Our target is RuvC from the Parcubacteria group, a nuclease of the family that resolves crossover junctions in DNA. The site is a mixed hydrophobic and polar helical surface, together with its neighboring loops.

The target sequence is: MRILGIDPGIAIVGWGLVEVSGRTLRCIDYGTIKTSKESLKDERLKTIAFSLNLLLEKMKPDVIAVEQLFFAKNRKTAITVAEARGVILATSSGWGELTEITPLQVKQFIAFSGRANKLKVGQMVQKILKLKEMPRPDDAADALAIASCVAFYRNKIRL

The binder is a nanobody, and it starts as: QVQLVESGGGLVQAGGSLRLSCAASGFTLSTGILWWYRQAPGKEREWVAAIDLSLGLGWYADSVKGRFTISRDNAKNTVYLQMNSLKPEDTAVYYCNVVLKRRGRKPLTYWGQGTQVTVSA

The predicted pose of the binder on its target:
Amino acid sequence: MRILGIDPGIAIVGWGLVEVSGRTLRCIDYGTIKTSKESLKDERLKTIAFSLNLLLEKMKPDVIAVEQLFFAKNRKTAITVAEARGVILATSSGWGELTEITPLQVKQFIAFSGRANKLKVGQMVQKILKLKEMPRPDDAADALAIASCVAFYRNKIRL
Amino acid sequence: QVQLVESGGGLVQAGGSLRLSCAASGFTLSTGILWWYRQAPGKEREWVAAIDLSLGLGWYADSVKGRFTISRDNAKNTVYLQMNSLKPEDTAVYYCNVVLKRRGRKPLTYWGQGTQVTVSA
């Protein structure tokens, strides 16, 4: 089972693909979709849609996991992230099983996995997926965490 | 029966134009993405252009941007690739591939057989 995690954003969209085989989890690939701050918002959103369709065609995930927005407060960029997230959901729809995961579920998964105190998300993901190097940038690490979290909460892996 | 059929390939001189067609039968080009790929002998298949079937938004590889235009005719259930200012480097077999999106499931994928485009110097 292949799970694609997506960390939404307008400038940088993190993505990470993991595979569950038996009770083991491994990283297949990860990266980012980047847009130019010099481009208009509609052009940036179109770039996200296109790049995501190309990625989905290449990666052929079974499950696409996107983190929910739970911050109902005063984040200056919350609206632009919500706009990008809307495009990501609409674009991902129909490529496989689209699922959402709460920031609380991701936070609890990270805390449970990173018991050694104050591990960054990248260090935790590196450990769980047995990566040679910590995944960069942080957006890709976050996306791998989202995908791994879905595998955990669906009882596909044990930590 | 379900078919996706390319047509409009042929031999053309450098600087010339061709219009490729990708016609669907047995299904409707509804929600999804239609891709044009090409493959030259001894090379890997590469995408060239794509169209979102719902919104009509088109995208192009850098190598063809400004020369190729993708469009759709809903009445004919057909997508076109207008290829202008052709170069010898555009010589390849051109394939259309449609990915029909389905809610909560993996998409349906269909490939055409391909059409040869040959651009002479």

Numbering runs sequentially along each chain, with no antibody scheme. All the structures and outcomes we will see are model predictions, and none comes from an experiment.

On the target, one helix presents Lys46, Ala49, Phe50, Asn53, Leu54 and Glu57, with Lys60 just beyond it. A second stretch runs from Ala90 through Gly96, including Trp95. The nanobody meets the helix mainly with CDR1, CDR2 and framework residues, and the second stretch with CDR3. A script picks the changes, and each design is built on and compared with the best so far, which we call the baseline.

We begin with W35T+W59F+R102H+P107V, and the binder is predicted to hold the target less tightly. In the baseline, its Trp35 lies against target Asn53, Leu54 and Glu57, its Trp59 against Phe50 and its Pro107 against Trp95, while Arg102 shares a backbone hydrogen bond with Gly94. The variant cannot be placed reliably. Shrinking both tryptophans may cost buried surface, but we cannot single out one change.

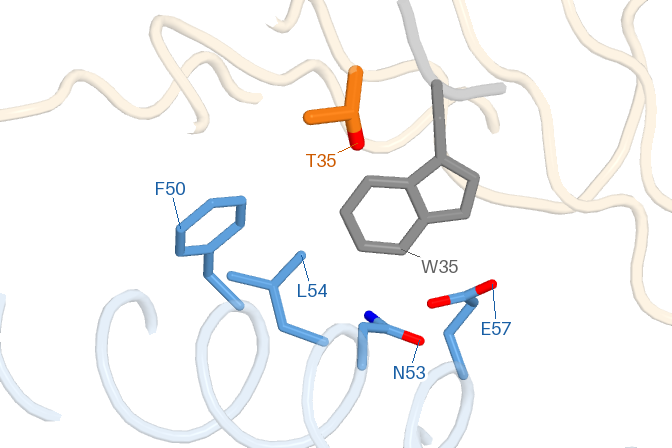
W35T is shown near target Phe50, Asn53, Leu54 and Glu57, with the old side chain gray, the new one orange and target residues blue. These views use one predicted model apiece and draw its polar contacts as dashes; the text follows the consensus of the predictions, so the two can differ.

Here is the prediction for W35M+R105F: binding is down. Methionine puts a flexible chain where the binder's Trp35 offered the helix a broad, rigid ring. The CDR3 change affects a residue whose backbone bonded to target Gly96. No dependable arrangement emerges, and either change could be responsible.

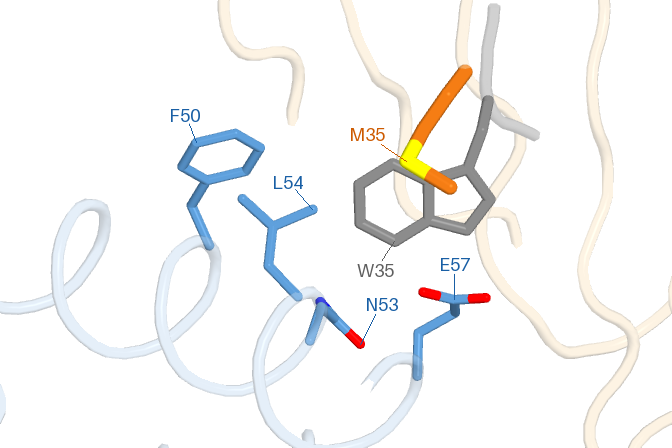
W35M is shown beside target Phe50, Asn53, Leu54 and Glu57.

Carrying R102N, the binder is expected to attach more firmly. Oddly, this CDR3 position gives up its backbone bond to target Gly94 and now only grazes it. The gains lie elsewhere: binder Gly58 and Trp59 form hydrogen bonds with target Lys46, and Trp35 reaches Phe50. Meanwhile Trp35 packs less against Asn53 and Glu57, and binder Trp47 leaves Leu54. The nanobody seems to settle into a slightly different seat, and this becomes our baseline.

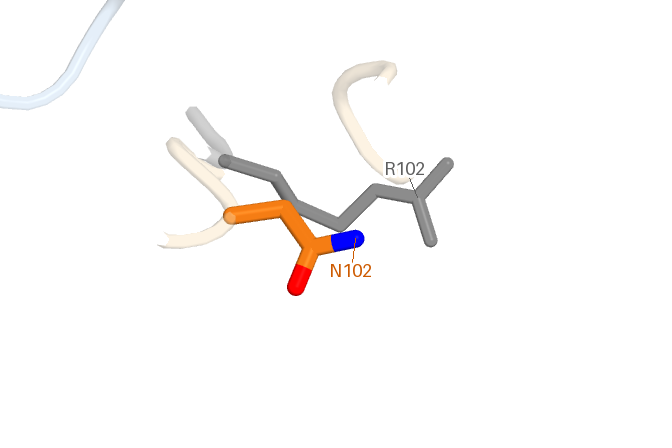
R102N is shown with the old binder laid onto the new pose, and no target residue is close enough to draw.

For this binder, W35R+L55N+W59F+N102D is predicted to hinder binding severely. The binder's Trp35 covered target Phe50 and Leu54 and hydrogen-bonded to Glu57, while Trp59 lay along Lys46, Ala49 and Phe50 and bonded to the Lys46 backbone. Phenylalanine has no ring NH to donate, and arginine is a poor cover for hydrophobic surface. The other changes affect marginal contacts. These are only plausible explanations, since the variant's position is uncertain.

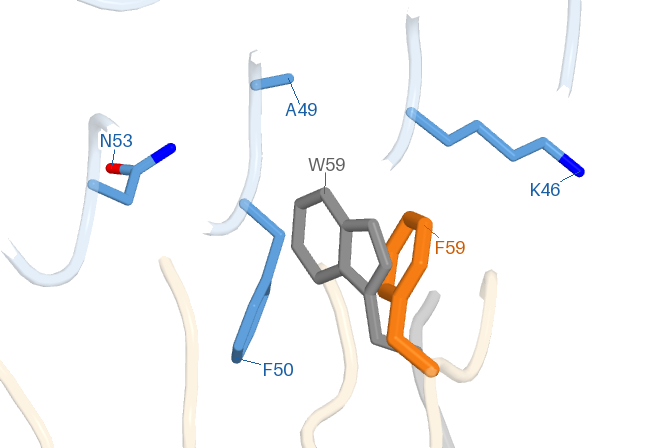
W59F is shown with target Lys46, Ala49, Phe50 and Asn53.

It seems from the modelling that D52T+G58S+K101Y+R103F is strongly unfavorable to binding. Binder Asp52 was hydrogen-bonded to target Asn53, and the Gly58 backbone to Lys46. In CDR3, Lys101 ran along target Gly94 and Trp95 to bond with the backbone of Thr91 and Ser93, while Arg103 hardly touched anything. Tyrosine may be unable to copy that slender, amine-tipped reach, though we have no trustworthy complex to check.

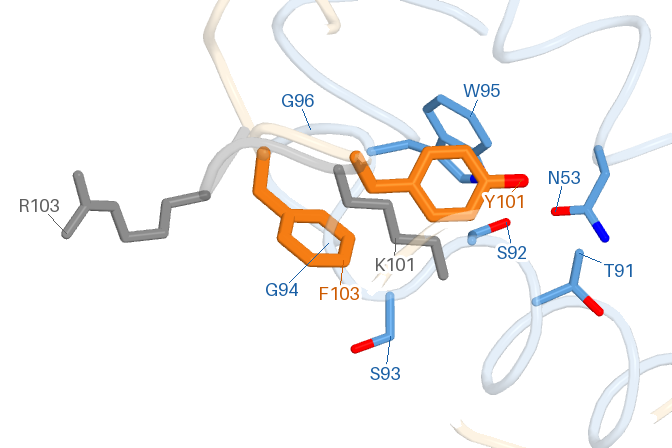
K101Y and R103F are laid onto the earlier design's pose, near target Asn53 and the stretch from Thr91 to Gly96.

With S30N+I33V+K106P+T109S, the modelled binder appears to grip more tightly. Of these binder positions, only 33, in CDR1, has a steady contact before or after, and valine rests against target Asn53 as isoleucine did. Binder Trp35 regains its packing with Glu57, while Gly104 loses a backbone bond to Gly94. Valine may fit more neatly, or proline may stiffen CDR3, but we cannot divide the credit. All four changes enter the baseline.

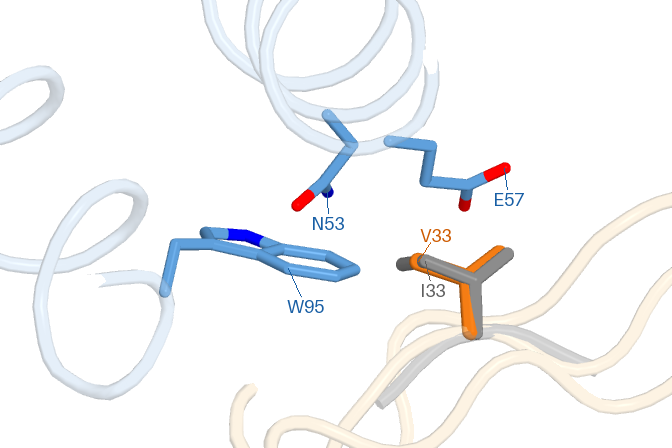
I33V is shown among target Asn53, Glu57 and Trp95.

The computed call for V33S is that binding is sharply down. The binder's valine pressed against target Asn53, and with serine the complex no longer takes a reliable shape. Serine is smaller and polar, so we can infer that nonpolar bulk matters here, even though the partner is itself a polar residue.

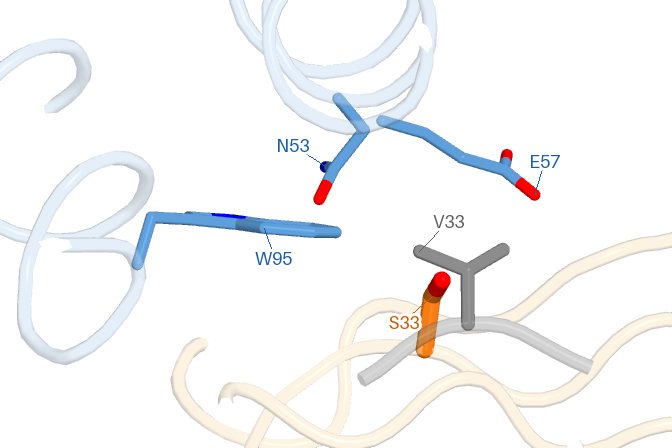
V33S is shown alongside target Asn53, Glu57 and Trp95.

Carrying L55I, the binder is predicted to attach less firmly. Its Leu55, in CDR2, sat against target Ala90, whereas isoleucine only brushes Ala90 and Thr91. Binder Leu57 picks up a contact with Lys46, apparently without making up the difference. Moving the branch closer to the backbone probably spoils the fit, although size and hydrophobicity are much the same.

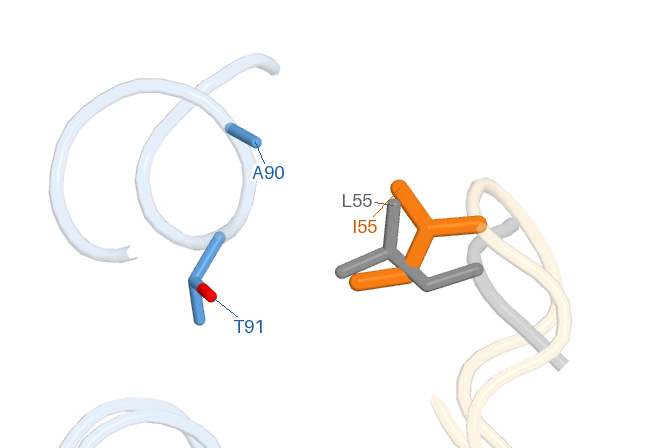
L55I is shown next to target Ala90 and Thr91.

For this binder, G58R is predicted to help binding. This CDR2 position bonds to target Lys46 through its backbone both before and after, and the arginine side chain finds no steady partner. The contacts do not explain the gain, but Arg58 joins the baseline.

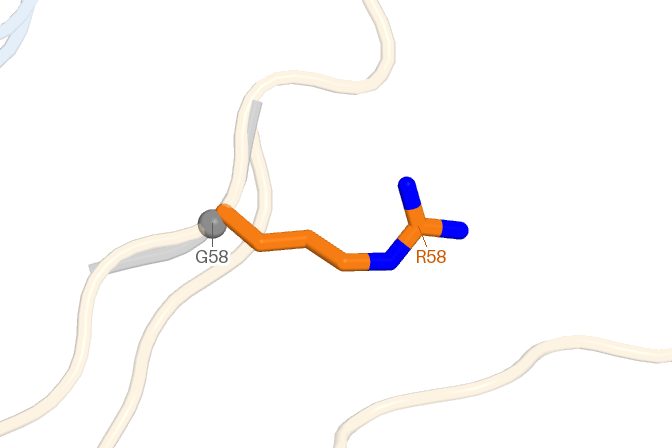
G58R is shown with no target residue near enough to be drawn.

It seems that W35Y+S54G, placed in the baseline, is favorable to predicted binding. The binder's Tyr35 gives up tryptophan's contact with target Phe50, but still lies against Leu54 and Glu57 and keeps a hydrogen bond to Glu57. A ring bearing a donor suits such a hydrophobic patch beside a carboxylate. Binder Trp59 also gains packing against Lys46. Binder position 54 makes no steady contact either way, yet glycine could relax CDR2, so the credit is unresolved. We keep both.

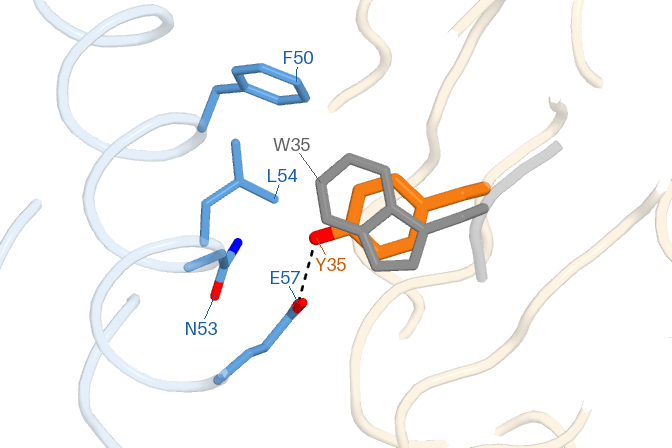
W35Y is shown facing target Phe50, Asn53, Leu54 and Glu57.

With V33I+L57S+R58A+K101P, the binder appears in the model to bind far less tightly, and its placement becomes unreliable. The changes undo the valine beside target Asn53, trim a leucine that skimmed Lys46 and Ala49, and remove the arginine whose backbone bonded to Lys46. My main suspect is proline, which cannot reproduce binder Lys101's reach to the target Ser93 backbone and may bend CDR3, but that remains an inference.

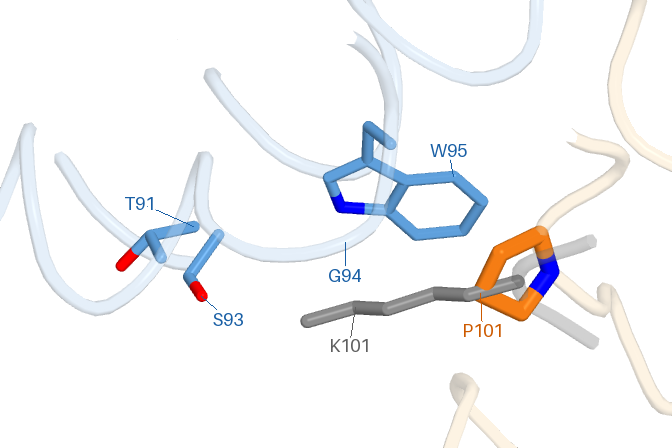
K101P is laid onto the earlier design's pose, beside target Thr91, Ser93, Gly94 and Trp95.

Here is the prediction for V33D: binding is steeply down. The binder loses its nonpolar contact with target Asn53, and no convincing complex forms. Aspartate is close to valine in size, but burying its charge is costly, and target Glu57 is near enough that repulsion may add to the penalty.

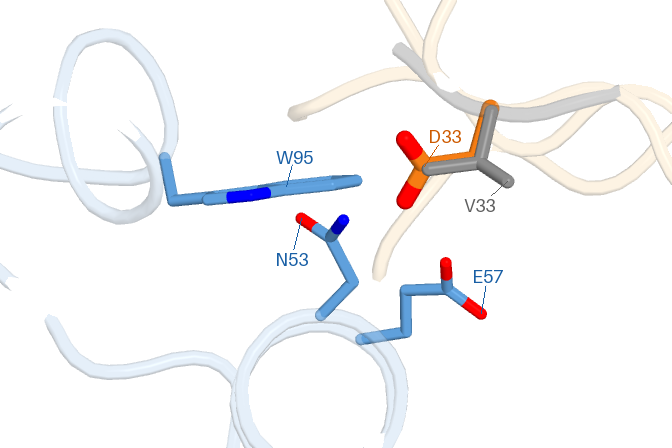
V33D is laid onto the earlier design's pose, near target Asn53, Glu57 and Trp95.

Carrying V33L+V99I, the binder is expected to hold on less firmly. Its Leu33 keeps the contact with target Asn53 and extends to Trp95, while Ile99, in CDR3, meets Glu57 and Trp95 just as valine did. So an added contact need not be an improvement. Both larger side chains converge on Trp95 and may crowd it, though we cannot separate their effects.

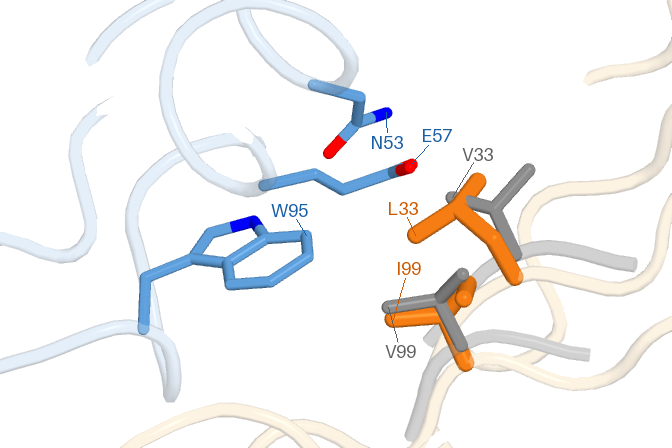
V33L and V99I are shown with target Asn53, Glu57 and Trp95.

For this binder, V33Q is computed to hinder binding greatly. Glutamine still touches target Asn53, adds a hydrogen bond to it and reaches Trp95, and binder Ala50 now meets target Phe50. But binder Asp52 loses its own bond to Asn53. The new bond may merely replace an existing one, at the price of burying a longer, polar side chain. Along with serine and aspartate, this suggests a spot that prefers compact hydrocarbon.

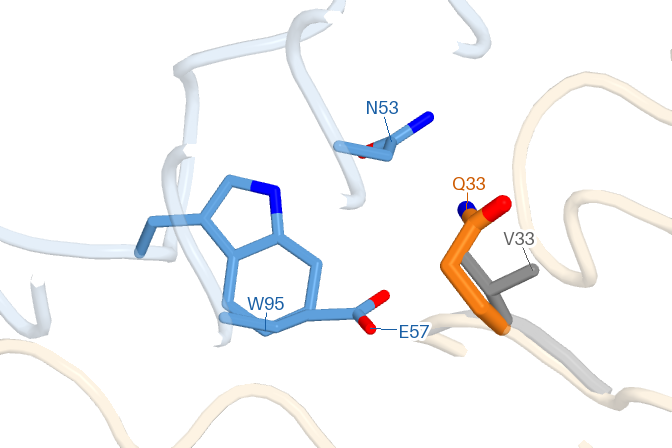
V33Q is shown amid target Asn53, Glu57 and Trp95.

It seems that Y35H+L55Y+V99L+L100V is highly unfavorable to predicted binding. Histidine is shorter than the binder's Tyr35 and may not span target Leu54 and Glu57. Tyrosine adds bulk where Leu55 met Ala90, and leucine enlarges the valine beside Glu57 and Trp95. Binder Leu100 had only a glancing contact with Trp95. Without a reliable structure, the blame stays open.

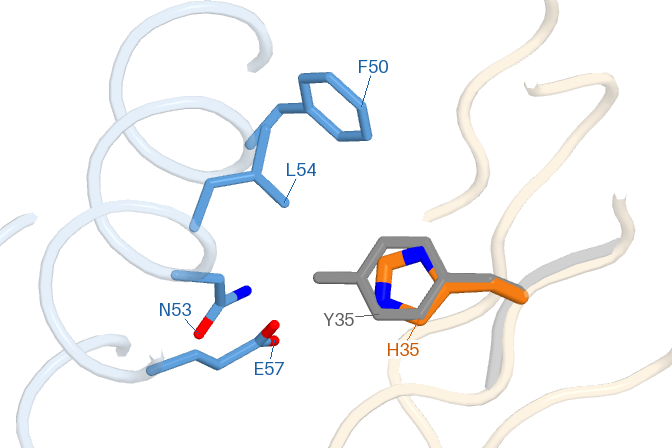
Y35H is laid onto the earlier design's pose, by target Phe50, Asn53, Leu54 and Glu57.

With L55F+L57Y+W59E+P107N, the binder is predicted to bind much less tightly. Aromatic rings replace the CDR2 leucines near target Ala90 and Lys46, and asparagine replaces the proline lying against Lys60 and Trp95. Glutamate at binder position 59 might in principle pair with Lys46, but it cannot cover Ala49 and Phe50 as tryptophan did. That is a likely cost, although the variant's docking is too uncertain to confirm it.

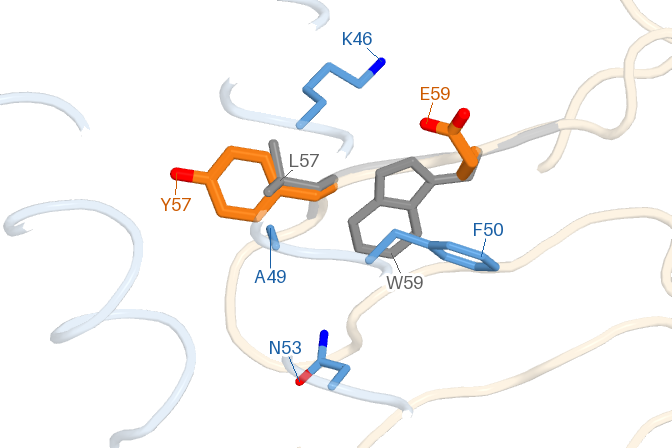
W59E and L57Y are laid onto the earlier design's pose, near target Lys46, Ala49, Phe50 and Asn53.

The computed call for P107T is that binding is about flat. In the binder's CDR3, threonine keeps proline's contact with target Lys60 and lets go of Trp95. That contact appears dispensable, perhaps because binder Val99 and Lys101 also cover Trp95. The baseline keeps its proline.

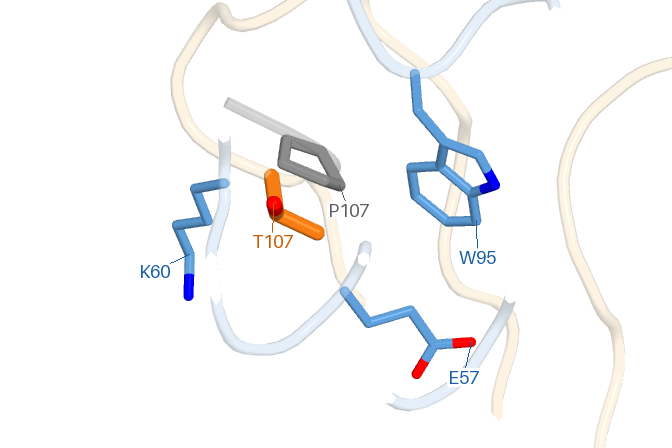
P107T is shown with target Glu57, Lys60 and Trp95.

The best design overall is therefore the baseline reached with W35Y+S54G. Relative to the start it carries S30N+I33V+W35Y+S54G+G58R+N102 in place of Arg102, along with K106P+T109S. Its predicted binding is far better, and its interface is modelled with confidence.

Its sequence is: QVQLVESGGGLVQAGGSLRLSCAASGFTLNTGVLYWYRQAPGKEREWVAAIDLGLGLRWYADSVKGRFTISRDNAKNTVYLQMNSLKPEDTAVYYCNVVLKNRGRPPLSYWGQGTQVTVSA

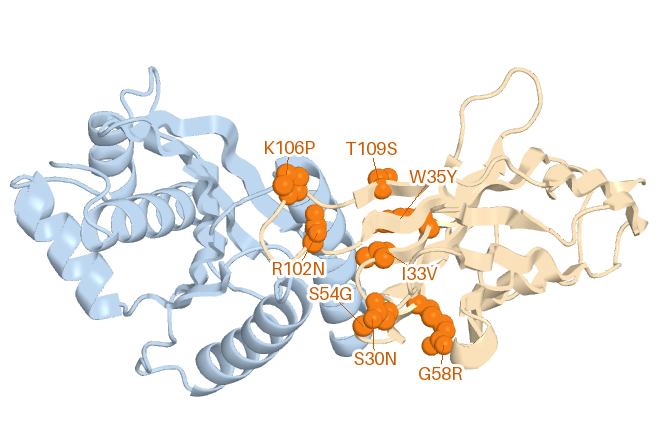
The final complex has the target in pale blue, the binder in pale orange and the side chains that differ from the start as orange spheres.

So what does this target want from a binder? Along its helix, the predictions favor aromatic side chains that also donate a hydrogen bond: binder Tyr35 over target Leu54 and Glu57, and Trp59 along Lys46, Ala49 and Phe50. Binder Trp47 adds cover for Phe50, and the backbone at position 58, best with arginine among the residues tried, bonds to Lys46. At target Asn53, they favor compact, nonpolar Val33, with Asp52 supplying the hydrogen bond. On the second stretch, they favor Leu55 against target Ala90, Val99 beside Trp95, and Lys101 reaching the Ser93 backbone. Asparagine is preferred to arginine at binder position 102, and position 107 accepts proline or threonine.

The clearest things to avoid, by these predictions, are polar or charged side chains at binder position 33 and isoleucine at 55. Extra bulk around target Trp95 and the loss of Trp59 or Lys101 also look risky, though that evidence comes from combined changes. Above all, the predictions favor a close fit with the existing hydrogen bonds intact over simply adding contacts.